Nanobody edits against a Methylomonas cupredoxin-like protein

The target is the EfeO-type cupredoxin-like domain-containing protein from Methylomonas.

Target sequence: MVFSTAALALSPEEEERVKECKRPKFRDFVPEQKAEVDAGTEISFHISHNADPLTVTAEARGEKMKVNVVDKKNFYFVTAKLPPLTPGFARVHVTAKSAESKLESGCLGQDGWLLKIKGEATAKPAEQPAAAQ

Starting nanobody, numbered sequentially rather than by an antibody scheme: QLQLVESGGGLVQAGGSLRLSCTASGSTRSMGWFRQGPGKEREFVAVIVIDDGNTYYVDSVKGRFTISRDNAKNTLYLQMNSLKSEDTAVYYCAASNRVSMKRIDYWGKGTRVTVSS

Predicted starting complex, target first:
């Protein structure tokens, strides 16, 4: 063991900026919450313009997506394609850091929504109608 | 010191196309293009994040410009289609050791693009 991971504390100025940071806001998720979609479907969302667009991430079930970001002046428009996912519900998790922070780490905003991936039901759905009866 | 060398600028008529190239002498976390038109401040055009391929464009060029990178050649490209007179500028290759638009660590010398009417 050779060094402390936290040897350099945040300066007072850095602490103040963390406390003051306005986290990016996310809205206008497409497809909408709980929509039933195919794997590989294109998704989109808006991010408030205080985000650093280079820091945008999107993932589902641990699979990162390649994102494309367009500056619409009042907001950022983000698109990505869902990875190959097995059927069932999957949460799309999105993040971005604030561009307004003086800290190199930025101030992280997080959000997400739920999609239902189409396909064959899990094993034995047709053979087990007892729950329906 | 990382060096960035641009090429591909020139004179082109409106509606035409150009392809800019930028070769980097070493690795970085992000690379992109900025431009400075006559009497204007340098402005962002497009950036690609090297590790994941994420791209970001200013709205005025989306659909007309495409940023791409050849990792084997350490070369950044900007394909510019449907050029307009307002695209006239010196185009600068930029690179950063960080994934952030706030910190550009390296700049190229620029390549001039002139779009005539």
């Amino acid at each position: 063991m050779v060094f402390s991971t936290a040897a350099l504390a945040l300066s007072p100025e850095e602490e103040e900026r963390v406390k003051e940071c306005k986290r990016p806001k996310f809205r206008d998720f497409v497809p909408e919450q709980k929509a039933e979609v195919d794997a590989g479907t294109e998704i989109s969302f808006h991010i408030s313009h205080n985000a650093d667009p280079l820091t945008v991430t999107a993932e589902a079930r641990g699979e990162k997506m390649k994102v494309n970001v367009v500056d619409k002046k009042n907001f950022y428009f983000v698109t990505a394609k869902l990875p190959p996912l097995t059927p069932g519900f999957a949460r799309v998790h999105v993040t971005a850091k604030s561009a307004e922070s003086k800290l190199e780490s930025g101030c992280l905003g997080q959000d997400g929504w739920l999609l239902k991936i189409k396909g064959e039901a899990t094993a034995k759905p047709a053979e087990q109608p007892a729950a329906a009866q | 010191q990382l060096q960035l060398v641009e090429s591909g600028g020139g004179l082109v008529q409106a509606g035409g196309s150009l392809r800019l190239s930028c070769t980097a002498s070493g690795s970085t976390r992000s690379m992109g293009w900025f431009r400075q038109g006559p009497g204007k401040e340098r402005e962002f055009v497009a950036v690609i994040v090297i590790d994941d391929g994420n791209t970001y464009y200013v709205d005025s060029v989306k659909g007309r410009f495409t940023i791409s990178r050849d990792n084997a050649k350490n070369t950044l490209y900007l394909q510019m289609n449907s050029l307009k007179s307002e695209d006239t500028a010196v185009y600068y290759c930029a690179a950063s050791n960080r994934v952030s638009m706030k910190r550009i660590d390296y700049w190229g010398k620029g390549t001039r693009v002139t779009v005539s009417s």

All structures and outcomes here are computed predictions, untested by experiment.

Problem. The first mutant carries S30V and M101L. The binder's Ser30 grazes target Leu54, while its Met101 rests against target Pro53 and Leu54 and makes a backbone hydrogen bond to target Asp52. Is predicted binding stronger or weaker than at the start?

Solution. Much stronger, and this mutant becomes the incumbent, the best design so far and the base for further edits. Val30 and Leu101 both pack against target Leu54, though position 101 gives up its other contacts. Better nonpolar cover for Leu54 may explain the gain, but neither edit can be credited alone.

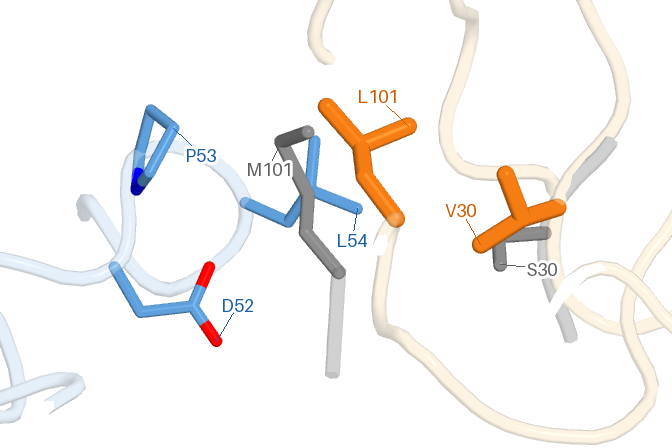
S30V and M101L near target Asp52, Pro53 and Leu54, with old side chains gray, new ones orange and target residues blue. In every panel, a dashed line is a polar contact in that particular model; the description keeps to bonds found in a majority of the models.

Problem. Next come D52G and N97L. The binder's Asp52 only brushes target Lys66, and its Asn97 has no lasting hold on the target. Where is this mutant predicted to land relative to the incumbent?

Solution. Far above it, so both edits are kept. Gly52 still only brushes Lys66, and Leu97 finds no stable partner on the target, so the contacts do not explain the improvement.

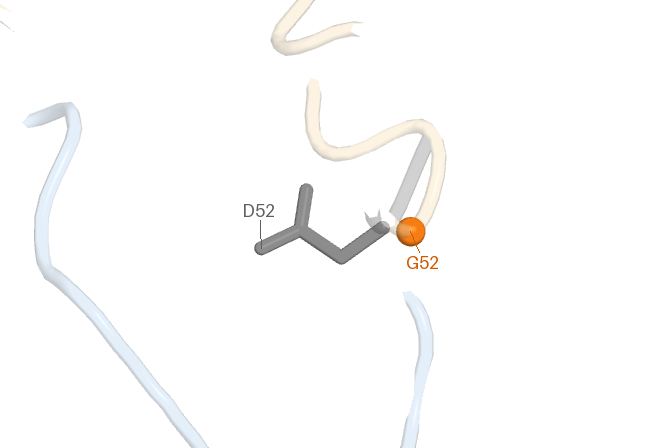
D52G, with no target residue close enough to draw.

Problem. In the binder, Val47 lies against target Leu54, and Gly53 just reaches target Lys66. What verdict would you give V47I with G53N?

Solution. Very unfavourable; predicted binding drops sharply, and the incumbent stays. Ile47 and Asn53 keep the same contacts, and binder Leu101 even gains one with target Pro53. The contacts leave the loss unexplained, though crowding at 47 or lost glycine flexibility at 53 could contribute.

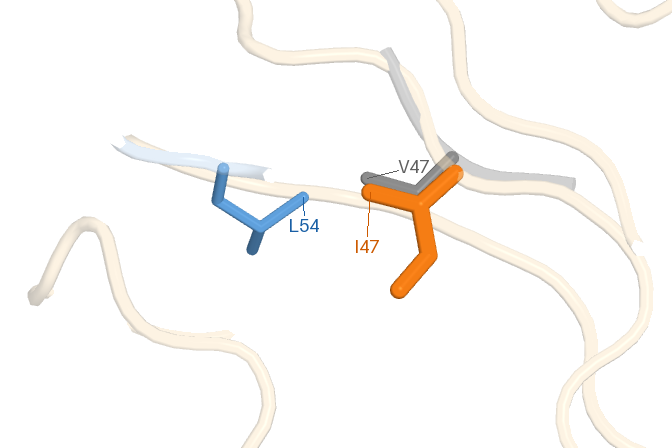
V47I beside target Leu54.

Problem. Binder Tyr56 packs against target Pro53, Leu54, Val69, Asp71 and Tyr76, and hydrogen-bonds to Asp71. True or false: the Y56L mutant is predicted to bind less tightly than the incumbent.

Solution. False; it is predicted to bind more tightly and becomes the incumbent. Leu56 retains every partner except Asp71, which binder Phe44 now touches. This largely nonpolar patch seems to suit a compact hydrophobic side chain well enough to make the hydrogen bond dispensable.

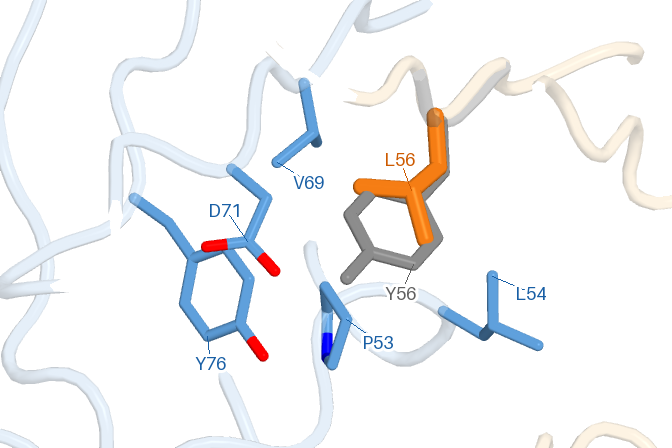
Y56L among target Pro53, Leu54, Val69, Asp71 and Tyr76.

Problem. Binder Thr55 pairs its backbone with target Val67 and Val69 and hydrogen-bonds to Asn68 on the same strand, while binder Leu56 covers the nonpolar patch. Does T55S with L56Q favour binding or disfavour it?

Solution. It strongly disfavours predicted binding and is dropped. Ser55 preserves the threonine's bonds, but Gln56 loses target Leu54 and Tyr76. Target Asp71 also loses its packing with binder Phe44 and its backbone bond to binder Tyr57. A polar amide probably suits the patch poorly, although T55S may share the blame.

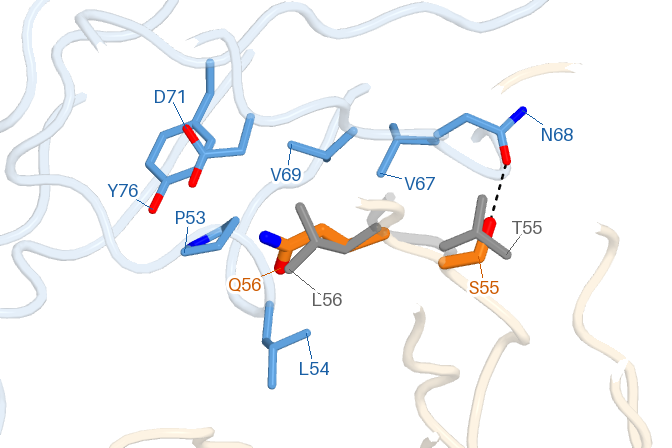
T55S and L56Q with target Pro53, Leu54, Val67, Asn68, Val69, Asp71 and Tyr76.

Problem. Binder Gly52 sits at the fringe of target Lys66. With G52Q, is binding tightened or loosened?

Solution. Seemingly neither in the model, so Gly52 stays. Gln52 hardly engages Lys66 either, which suggests that the added side chain has little to hold.

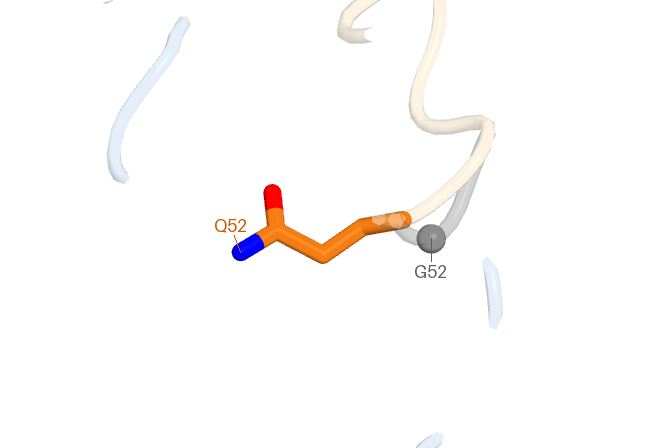
G52Q, with no target residue within drawing range.

Problem. V49F replaces a binder valine that nestles against target Leu54. Pick the word for this mutant's predicted binding: stronger or weaker?

Solution. Much weaker, and the incumbent holds. Phe49 only skims Leu54, binder Leu56 loses that residue, and binder Phe44 leaves target Asp71. Binder Lys62 also comes near the like charge of target Lys72. The bulky ring probably shifts the whole fit.

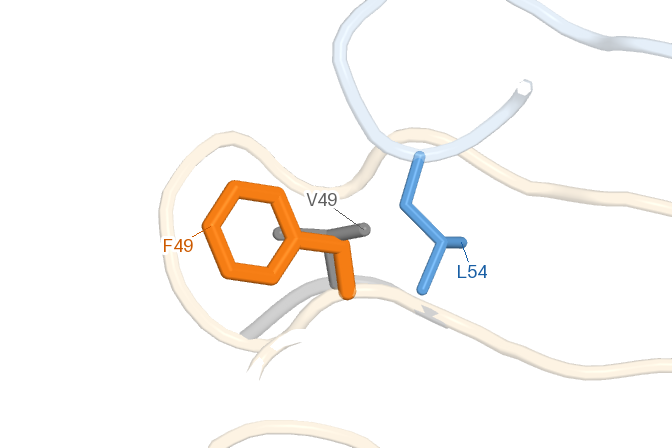
V49F beside target Leu54.

Problem. T55F and L56S replace the binder threonine bonded to the target strand and the leucine on the nonpolar patch. Does this mutant land above or below the incumbent?

Solution. Far below in the predictions, and it is set aside. No reliable bound arrangement emerges, so there are no new contacts to read. Lost hydrophobic surface at 56 and added bulk at 55 are both plausible causes.

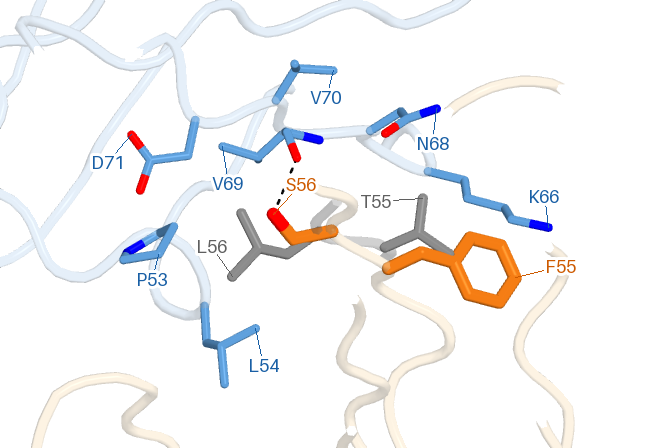
T55F and L56S with target Pro53, Leu54, Lys66, Asn68, Val69, Val70 and Asp71.

Problem. Binder Gly52 grazes target Lys66, and binder Leu56 contacts target Pro53, Leu54, Val69 and Tyr76. What is your verdict on G52L with L56K?

Solution. Unfavourable; computed binding falls steeply, and neither edit is kept. The model cannot place this mutant with confidence. Burying a lysine's charge on nonpolar surface would be costly, which makes L56K the likelier culprit, but its effect is not isolated.

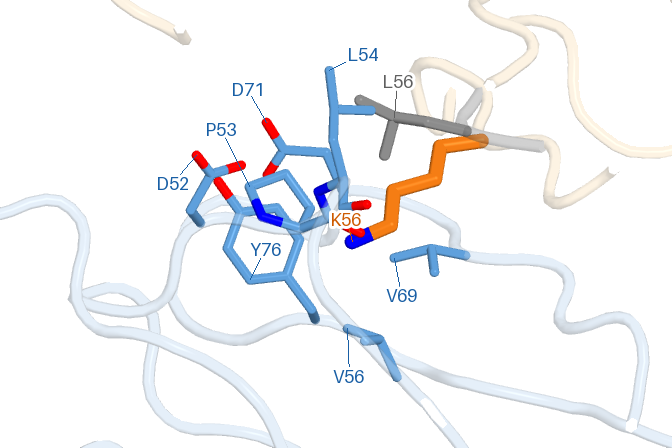
L56K, overlaid on the incumbent's pose, with target Asp52, Pro53, Leu54, Val56, Val69, Asp71 and Tyr76.

Problem. Binder Gly53 lightly touches target Lys66. Binder Asn54 hydrogen-bonds to the backbone of target Val56 and Val67 and leans on Val67. True or false: G53Q with N54W gives looser predicted binding.

Solution. True, by a wide margin, so the incumbent remains. Gln53 makes no consistent contact, Trp54 keeps only the Val67 packing, and binder Thr55 loses its bonds to the target strand. Binder Glu43 gains a salt bridge to target Lys73, and binder Ser100 and Leu101 gain hydrogen bonds to target Asp52. These apparently cannot make up for the disrupted strand pairing.

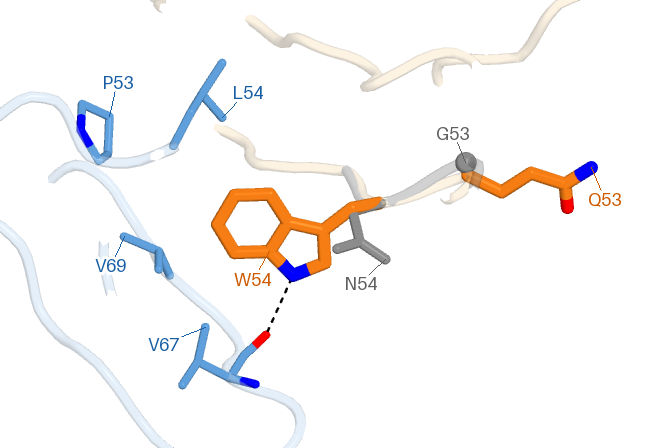
G53Q and N54W, with the old binder overlaid on the new pose, near target Pro53, Leu54, Val67 and Val69.

Problem. V49S puts a small polar residue where binder Val49 meets target Leu54. Does it favour binding or disfavour it?

Solution. It heavily disfavours modelled binding, and Val49 stays. Ser49 has no persistent target contact, and binder Leu56 loses Leu54. The backbone of target Val67 now bonds to binder Gly53 in place of Asn54. Taken with V49F, this suggests that position 49 needs both modest size and nonpolar character.

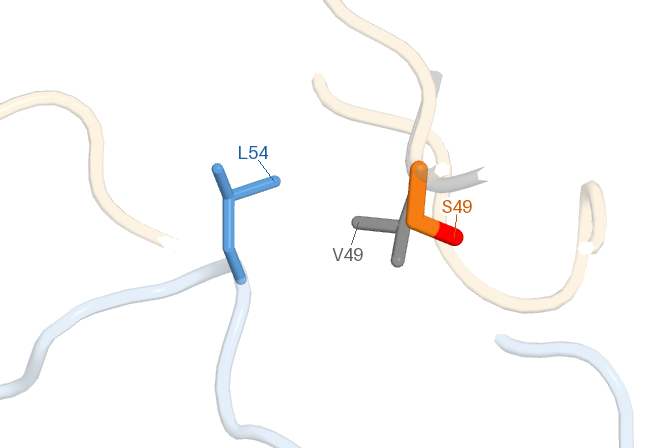
V49S beside target Leu54.

Problem. Binder Asn54 bonds to the backbone of target Val56 and Val67, while binder Ser100 scarcely reaches target Asp52 and Leu54. With N54A and S100R, does binding tighten or loosen?

Solution. Neither, by the look of the prediction, and the incumbent is unchanged. Ala54 keeps only glancing contacts. Arg100 packs against target Asp52, forms a salt bridge with it, and bonds to the backbone of target Ser98, Ala99 and Ser105. Binder Leu101 adds contacts with target Asp52 and Pro53. Gains and losses may cancel, or both may be small.

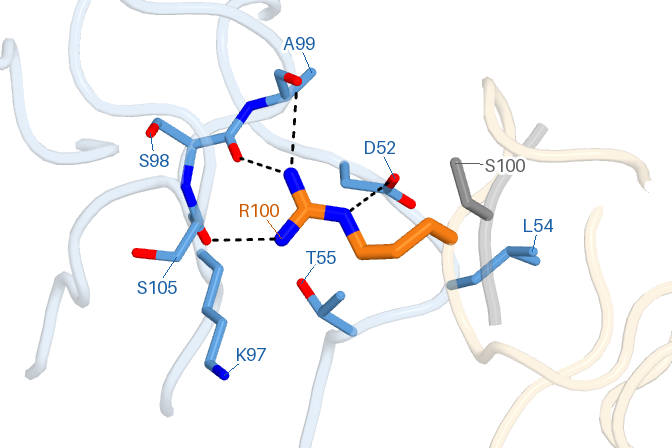
S100R with target Asp52, Leu54, Thr55, Lys97, Ser98, Ala99 and Ser105.

Problem. V49W and T55F replace the binder valine against target Leu54 and the threonine bonded to target Val67, Asn68 and Val69. Which word fits the expected binding: stronger or weaker?

Solution. Far weaker, and both edits are discarded. Without a trustworthy pose the contacts are unknown. Tryptophan may overfill a site that already rejects phenylalanine, and Phe55 may add to the trouble.

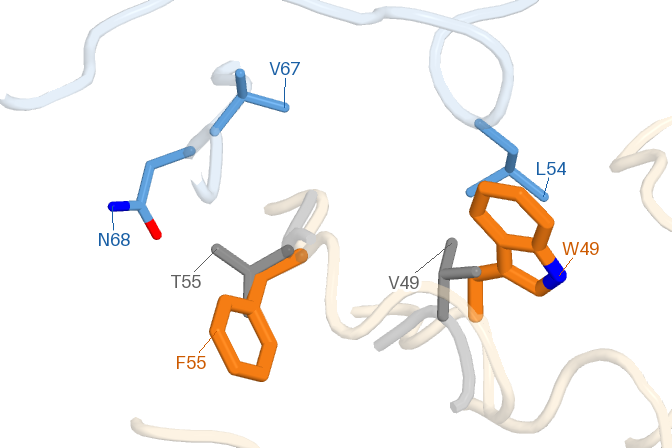
V49W and T55F with target Leu54, Val67 and Asn68.

Problem. G52H places a ring where binder Gly52 skirts target Lys66. Where does this mutant stand against the incumbent?

Solution. About on par in predicted binding, so it is not adopted. His52 remains marginal to Lys66, and binder Val30 loses its packing against target Leu54 at no evident cost. As with glutamine, position 52 seems to have room to spare.

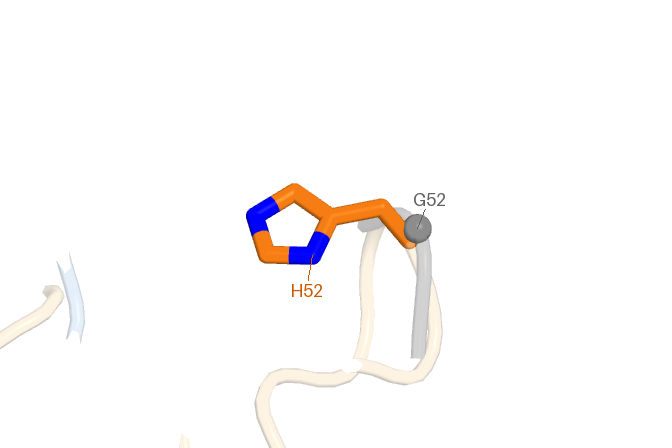
G52H, with no target residue near enough to show.

Problem. Binder Val99 is another side chain resting on target Leu54. What verdict would you give V99L?

Solution. Neutral; predicted binding is roughly flat, and Val99 stays. Leu99 still packs against Leu54, although binder Leu56 loses that contact. Either aliphatic side chain appears to serve.

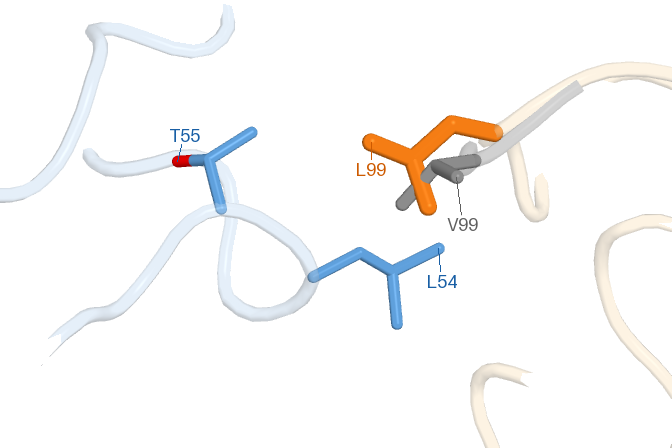
V99L beside target Leu54 and Thr55.

The best design overall carries S30V, D52G, Y56L, N97L and M101L. It ranks far above the start, and its interface is predicted with confidence.

Its sequence: QLQLVESGGGLVQAGGSLRLSCTASGSTRVMGWFRQGPGKEREFVAVIVIDGGNTLYVDSVKGRFTISRDNAKNTLYLQMNSLKSEDTAVYYCAASLRVSLKRIDYWGKGTRVTVSS

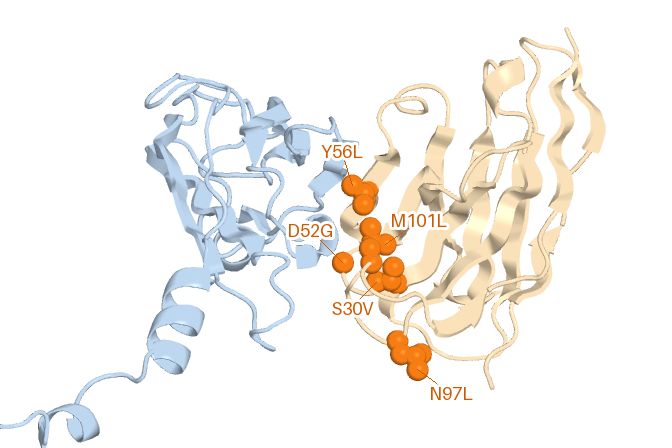
The final complex, with the target pale blue, the binder pale orange and side chains that differ from the start as orange spheres.

The predictions favour a binder that surrounds target Leu54 with aliphatic side chains, here Val30, Val47, Val49, Leu56, Val99 and Leu101. Position 49 prefers valine to a large ring or a small polar group, whereas 99 accepts leucine too. At 56, leucine beats tyrosine on the patch formed with target Pro53, Val69 and Tyr76.

They also favour backbone pairing of binder Thr55 and Tyr57 with target Val67, Val69 and Asp71, flanked by the hydrogen bonds of binder Asn54 and a salt bridge from binder Asp59 to target Lys72. Binder position 52 accepts glycine, glutamine or histidine. On the less certain evidence of paired edits, avoid glutamine, serine or lysine at 56, large aromatics at 54 or 55, isoleucine at 47 and replacements for Gly53.